Mutating a nanobody against a Chlorobiaceae Ser/Thr phosphatase

Target, a Ser/Thr protein phosphatase family protein from Chlorobiaceae: MLFRVMSDIHNEFCREESSENWQVPELAEDNESVLILAGDIGLLSRKQTWFGFLSQCSKQFRDVFVIEGNHEWYHGNIEKHSWQNAIAEHRFHNVDTGQLILEKEKIAIIGTTLWTDFFGGNPIAMFDVSQGLNDYRLIKVGADYHRLRPEYLLALHHKQKKRLFEDVDHYTGLGYTVIVVTHHHPSLQGIAPGYRNDLLNAAYVSDLEKEVLSHKIAYWICGHCHTAMEYSIGETRVICNPKGYPHEYGNGFDPLKTLNVQ

Starting nanobody (VHH): QVQLVESGGGSVQAGGSLRLSCAASGSLFDNYDLGWYRQAPGKQRELVAAINVGDITNYADFVKGRFTISRDNAKNTVYLQMNSLKPEDTAVYYCKARDFYGDRVGDTYEYWGQGTQVTVSS

Predicted starting complex, target first:
Amino acid sequence: MLFRVMSDIHNEFCREESSENWQVPELAEDNESVLILAGDIGLLSRKQTWFGFLSQCSKQFRDVFVIEGNHEWYHGNIEKHSWQNAIAEHRFHNVDTGQLILEKEKIAIIGTTLWTDFFGGNPIAMFDVSQGLNDYRLIKVGADYHRLRPEYLLALHHKQKKRLFEDVDHYTGLGYTVIVVTHHHPSLQGIAPGYRNDLLNAAYVSDLEKEVLSHKIAYWICGHCHTAMEYSIGETRVICNPKGYPHEYGNGFDPLKTLNVQ
Amino acid sequence: QVQLVESGGGSVQAGGSLRLSCAASGSLFDNYDLGWYRQAPGKQRELVAAINVGDITNYADFVKGRFTISRDNAKNTVYLQMNSLKPEDTAVYYCKARDFYGDRVGDTYEYWGQGTQVTVSS
């Protein structure tokens, strides 16, 4: 079974001469392949950057699996979805664990944003990210549209993590090969060398290596950090293939990146 | 560079109405968060109304119910409809656009217009 994996397309910043989004380069096998999109595709508040892009991909690929990153919620409300009913059945929300089950291939794709836990709810880390990141300026919450706070995301992390690993156990118990898709990294190994001393790392990675080691996960696809990388947590292969912002040349993005999963 | 040009200001009697317009240059207007601010003599600049890329609006408490912000992406223009004007609404009104490009604070560009005078007489 062939999978194309990528993240951080950022269609909200596309500068093409036409009004069209960036297009995934075609490969001959695409109509038999699943496209995995690990968040930050575009803005939910700007229909063409997100829904329009997914509609294009649905014509090219057998299936499209997408999760929300942090940018999907920019200028919007994390508790409100306006396109949920109009999107293909394989779309997933960041508040609930989503899945795509390939029964013939015995492959289960399980995804959620999996916002970080701020290094175990560290109050200094939570304060630093609230001051340093646009997430807490541009994302609203609730019926009164108040600003997003780190405490909300910490609670959401625990909910998403619990459901994610419960679903992993369920499908491994049924003999499925499991692929996990998140936006944020499950390990400190996701910190690129140039960012080791970055005060905001708490918003990019969580230390979930113990959880990953105790579960049977073949691949973990993620994004958010704009450095392409692969690393292992035991037998689990973590893959981050981010396009990044338009001016981020040389970040290692491979628009043709393909996985063959048995 | 984005340029913002306000129009529609002027003098009006108390209880009257004005419609402010702000035309933006550039091809990325659909990506902007837009707002109206005002500054009366001797006072700090204050938010009046804002509208984001998703058409979610926010109004200052002192103008709720009297003013309406809207945007027309086809014309690259944001509007402020001001009804039931009071003398205390007298100020220079500024258009603001905010464009973002990243996660980090400071990964946004802010653009301001030159301002348009609104004068409400008794």

Residues are numbered sequentially along each chain, without an antibody scheme. All structures and binding outcomes here were computed, and none was measured in an experiment.

The site combined helices and loops. In the starting model, the binder's CDR3 ran along target residues Gly132 to Asn134 and placed Asp103 among the target's Asn70, His71, Tyr204 and Tyr245. CDR2 lay against the target's Arg46, His75 and Tyr145, while CDR1 met its Glu12, Arg15 and Arg46. A script chose the mutations, and each variant was built on and compared with the incumbent, the best design up to that point.

Model output for D99S indicated improved binding. The binder's Asp99, in CDR3, had only grazed the target's Arg15, and serine made no lasting contact. The pose shifted, however. In CDR1, Ser27 gained hydrogen bonds to the target's Glu16, Leu28 moved from target Arg15 to Phe13, and Asn31 lost its hydrogen bonds to target Glu12 and Arg46. The gain probably came from this repositioning more than from serine itself. D99S was carried forward.

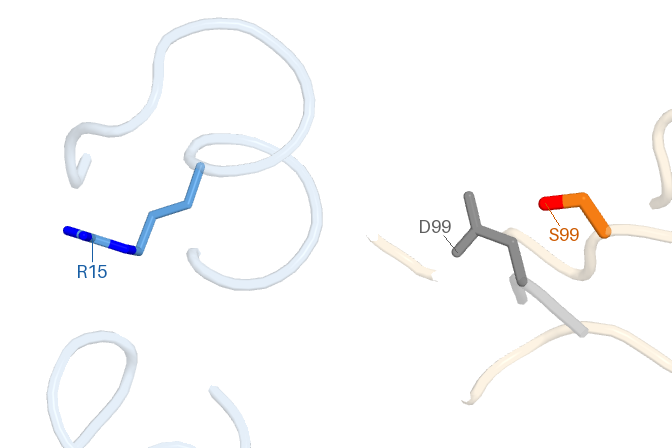
D99S near the target's Arg15, with the old side chain in gray, the new one in orange and target residues in blue. These views use one predicted model apiece and draw its polar contacts as dashes; the text goes by what most predictions agree on, which may be fewer bonds.

The predicted effect of Y101M+V105I on binding was detrimental, and the variant could not be placed reliably on the target. In CDR3, Tyr101 had lightly brushed the target's Phe13 and Tyr245. Val105 had packed against target Gly132 and Leu133, with a backbone hydrogen bond to Gly132. The larger isoleucine may have crowded that fit, but the loss of the aromatic ring at 101 was not tested separately. The incumbent stayed.

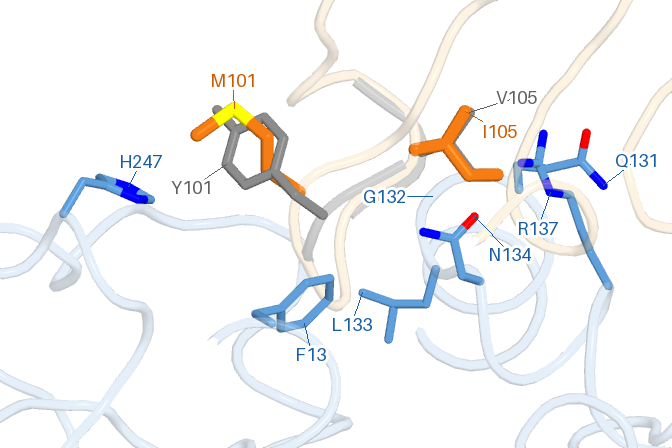
Y101M+V105I with target residues including Phe13, Gly132, Leu133 and Arg137.

The L28R+R104I change seemed to hurt predicted binding and left the pose uncertain. The binder's Leu28 had rested on the target's Phe13, Glu16 and Arg46, so arginine there could have brought like charges together. In CDR3, Arg104 had formed a salt bridge with target Asp198 and lain against Leu200, and isoleucine could not supply that charge. Either mutation could have caused the loss, and both were dropped.

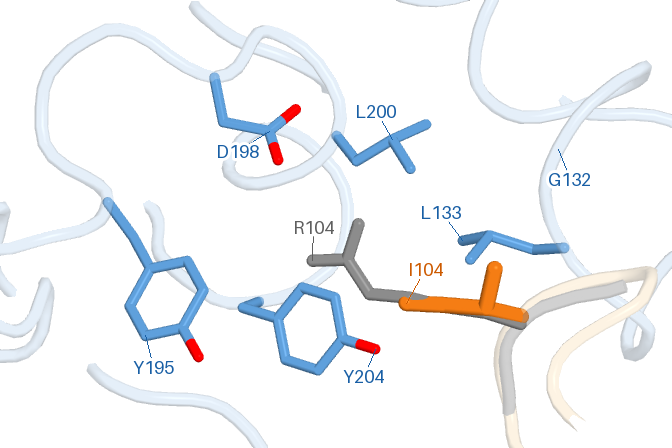
R104I with target residues including Asp198, Leu200 and Tyr204.

Introduced into the incumbent, R98I produced a gain in modelled binding. Arg98, at the base of CDR3, had sat near the target's Arg137. Isoleucine made no persistent contact, so relief of charge repulsion was a plausible explanation. Elsewhere, the binder's Asp33 and Asn52 regained hydrogen bonds to target His75 and Val53 settled against Arg46, while CDR1 gave up its hydrogen bonds to Glu16. R98I joined D99S in the incumbent.

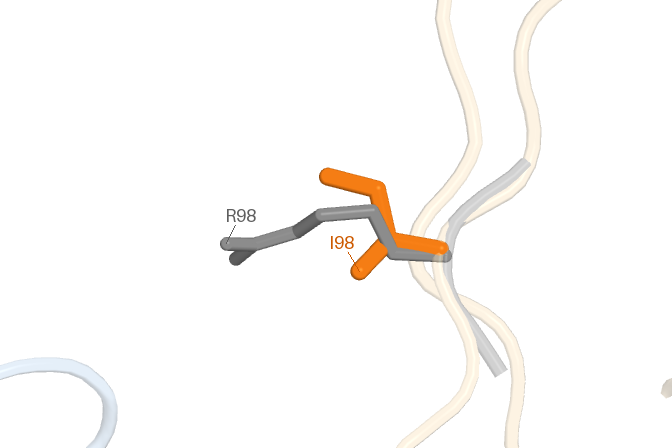
R98I, with the earlier binder laid onto the new pose and no target residue near enough to be drawn.

V105P was expected to lower affinity sharply. The binder's Val105 had paired its backbone with the target's Gly132 and packed against Gly132, Leu133 and Arg137. Proline kept only the packing on Gly132. It has no amide hydrogen to donate and restricts the backbone, which probably explained the missing hydrogen bond. A new contact between the binder's Tyr101 and target His247 did not compensate, and valine was retained.

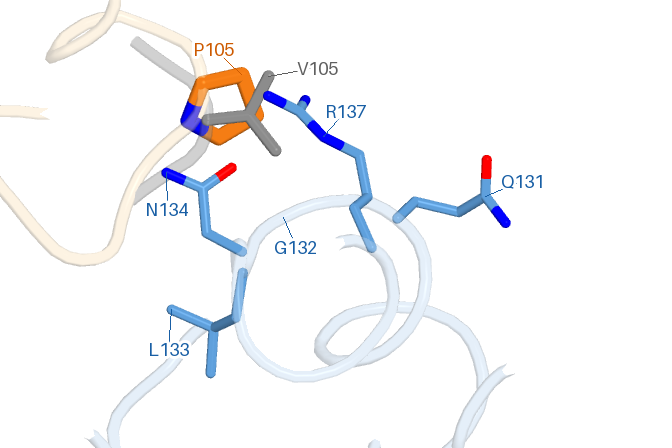
V105P beside the target's Gly132, Leu133, Asn134 and Arg137.

In the calculations, Y32Q+Y101L appeared to boost binding. Neither tyrosine nor glutamine at CDR1 position 32 held a steady contact with the target, and Leu101 skimmed target Phe13 and Tyr245 much as tyrosine had. The contacts did not explain the gain, and neither mutation could be credited alone. Both entered the incumbent.

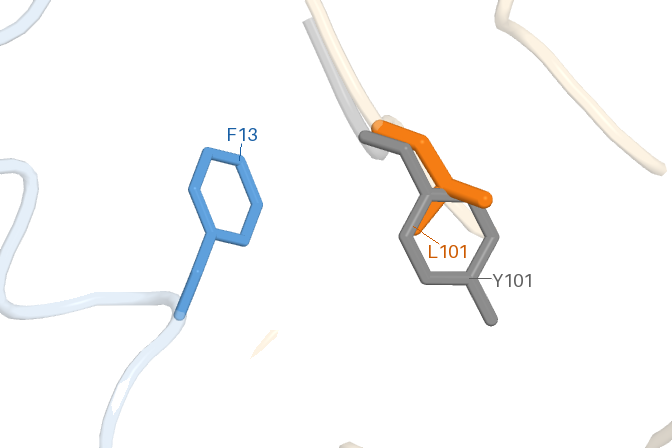
Y101L beside the target's Phe13.

Model output for G102E indicated severely impaired binding, with no dependable pose. The binder's Gly102 had hydrogen-bonded through its backbone to the target's Asn134, right next to the extensively engaged Asp103. Glycine takes little room and permits turns that other residues resist, so glutamate may have crowded the site or distorted the loop. It also added negative charge to a loop already close to target Asp40 and Asp135. Glycine stayed.

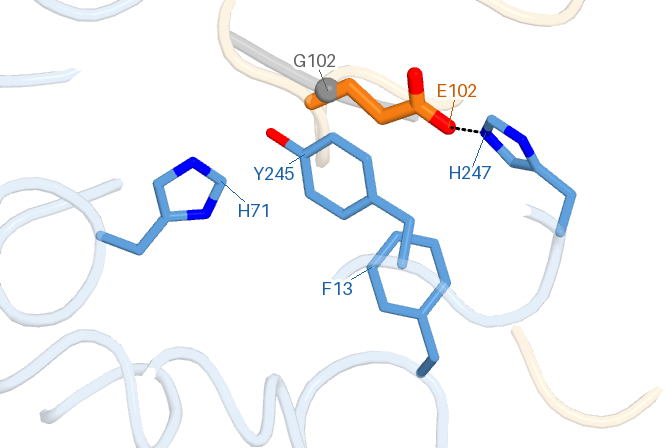
G102E with the target's Phe13, His71, Tyr245 and His247.

The computed effect of V53Y+F100H was strongly detrimental, and no convincing complex emerged. Val53, in CDR2, had packed on the target's Arg46 and His75 and made a backbone hydrogen bond to Arg46. Phe100, in CDR3, had packed on target His75 and Leu138. Tyrosine may have been too bulky or histidine too polar, and together they altered the hydrophobic packing around His75 from both loops. The pair was discarded.

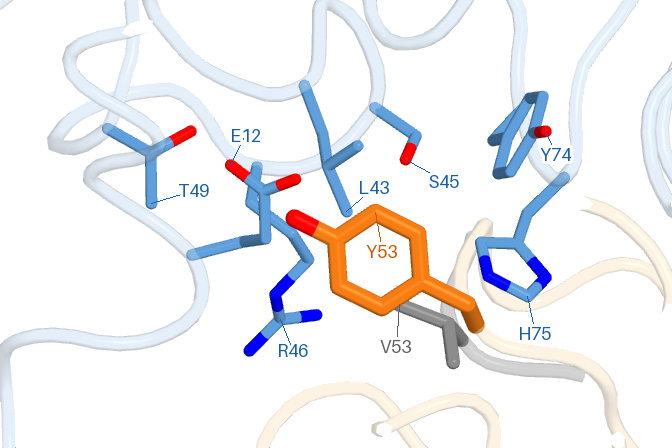
V53Y, laid onto the earlier design's pose, with target residues including Leu43, Arg46, Tyr74 and His75.

The D55T change seemed to do almost nothing to predicted binding. Asp55, in CDR2, had formed a salt bridge with the target's Arg46, whereas threonine had no regular partner. The bridge evidently contributed little on balance, as is common for charge pairs exposed to water. The incumbent kept aspartate.

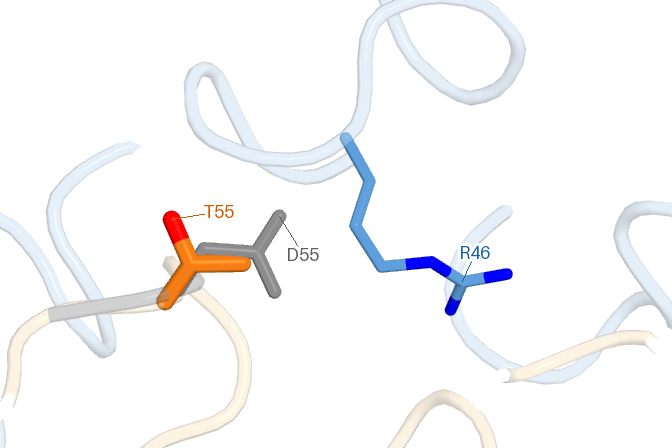
D55T beside the target's Arg46.

Placed in the incumbent, S27Y produced a loss in predicted binding. By then Ser27 had no stable contact with the target, and tyrosine found none either. The neighbouring Leu28 lost its packing on target Phe13, suggesting that the large ring disturbed CDR1. The mutation was not kept.

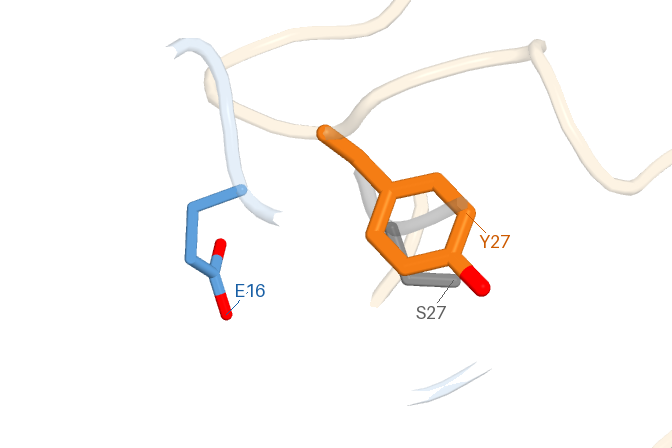
S27Y near the target's Glu16.

N52D was expected to lower affinity by a wide margin. Asn52, in CDR2, had hydrogen-bonded to the backbone of the target's His75, which aspartate only grazed. The side chains are nearly the same shape, but charged aspartate cannot donate a hydrogen bond. It probably left a carboxylate facing a backbone carbonyl that had accepted the asparagine's bond. Asparagine remained.

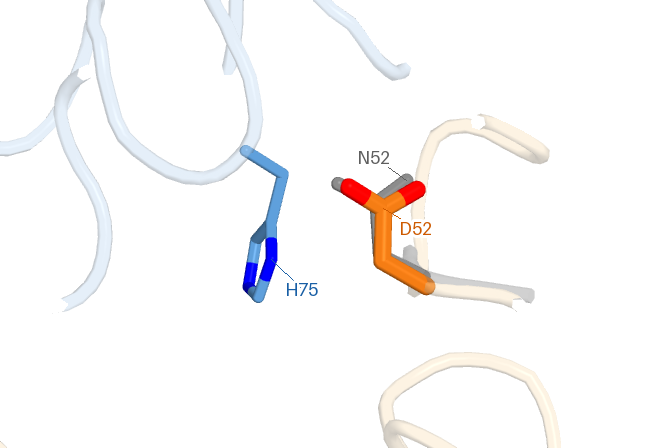
N52D beside the target's His75.

According to the modelling, V53S+G54K appeared to compromise binding badly, leaving no trustworthy pose. Serine offered less hydrophobic surface than Val53 had presented to the target's Arg46 and His75. The binder's Gly54 had made only glancing contact with target Ser45 and His75, and lysine put a long, charged side chain into that CDR2 turn. Lost packing or a strained turn could each have been responsible. The incumbent stood.

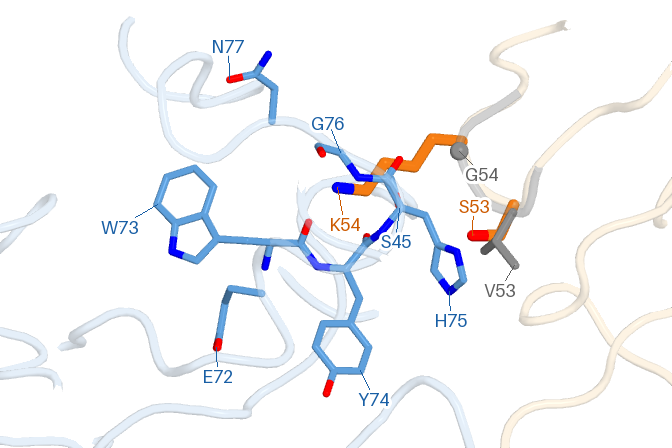
V53S+G54K, laid onto the earlier design's pose, with target residues including Ser45, Tyr74, His75 and Gly76.

Model output for V53E+G54L indicated greatly impaired binding, again without a settled pose. Glutamate might in principle have paired with the target's Arg46, but it replaced valine's compact hydrophobic contact, while leucine added bulk at 54. Aromatic, small polar and acidic residues at 53 had now all accompanied large losses, though always with a second mutation, so valine's importance remained an inference. Neither mutation was kept.

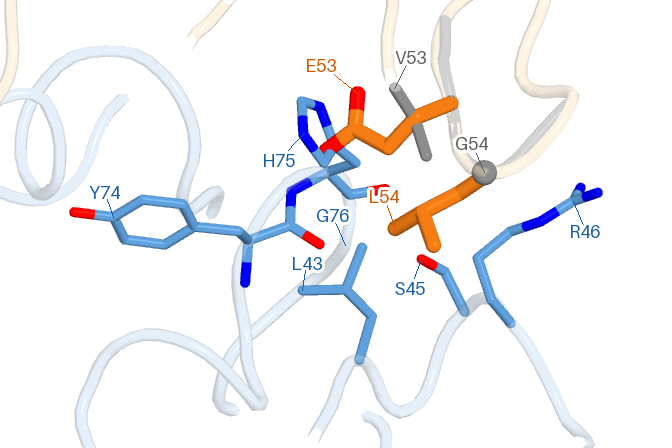
V53E+G54L, laid onto the earlier design's pose, with target residues including Ser45, Arg46 and His75.

The predicted effect of L101W+T108N on binding was favorable. Where Leu101 had only brushed the target's Phe13, tryptophan packed against it, and Asn108 preserved the hydrogen bond that threonine had made to target Asn134. The binder's Asn31 also gained packing on target Glu12, and Asp103 recovered a hydrogen bond to Asn70. The broad indole ring was a plausible source of the gain, although it was not tested alone. Both mutations were kept.

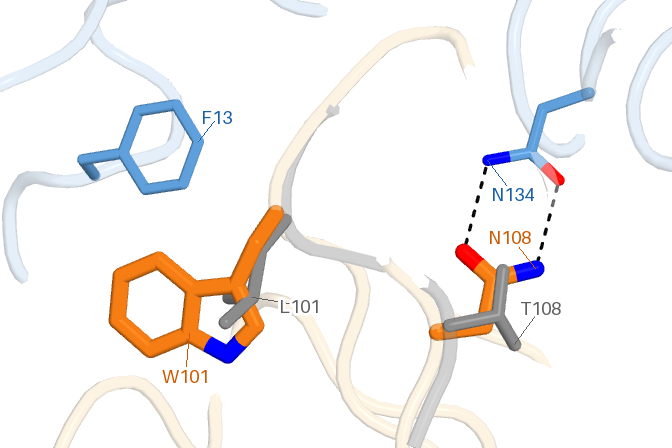
L101W+T108N with the target's Phe13 and Asn134.

That variant was the best overall, with a confidently modelled interface and far better predicted binding than the start. It carried Y32Q+R98I+D99S+Y101W+T108N.

Final sequence: QVQLVESGGGSVQAGGSLRLSCAASGSLFDNQDLGWYRQAPGKQRELVAAINVGDITNYADFVKGRFTISRDNAKNTVYLQMNSLKPEDTAVYYCKAISFWGDRVGDNYEYWGQGTQVTVSS

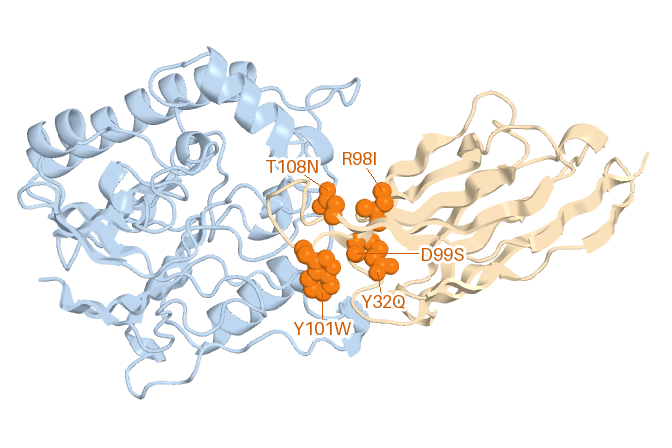
The whole final complex, with the target in pale blue, the binder in pale orange and side chains that differ from the start as orange spheres.

For this target, the predictions favored a CDR3 with glycine at 102 and valine at 105, whose backbones bonded to target Asn134 and Gly132. Between them, Asp103 bonded to target Asn70, His71, Tyr204 and Tyr245, and Arg104 paired with Asp198. Both looked central, although Asp103 was never mutated and Arg104 never alone. The best model also had aromatic rings at 100 and 101, against target His75, Leu138 and Phe13, and a polar residue at 108 for Asn134. Uncharged residues were preferred at 98 and 99.

Outside CDR3, the predictions favored a hydrogen-bond donor at 52 for the target's His75 backbone and, less certainly, compact Val53 and Gly54 beside it and Leu28 on target Phe13. The salt bridge from 55 appeared dispensable. They argued against acidic side chains at 52 or 102, proline at 105, a bulky ring at 27 and positive charge at 98 near the target's Arg137.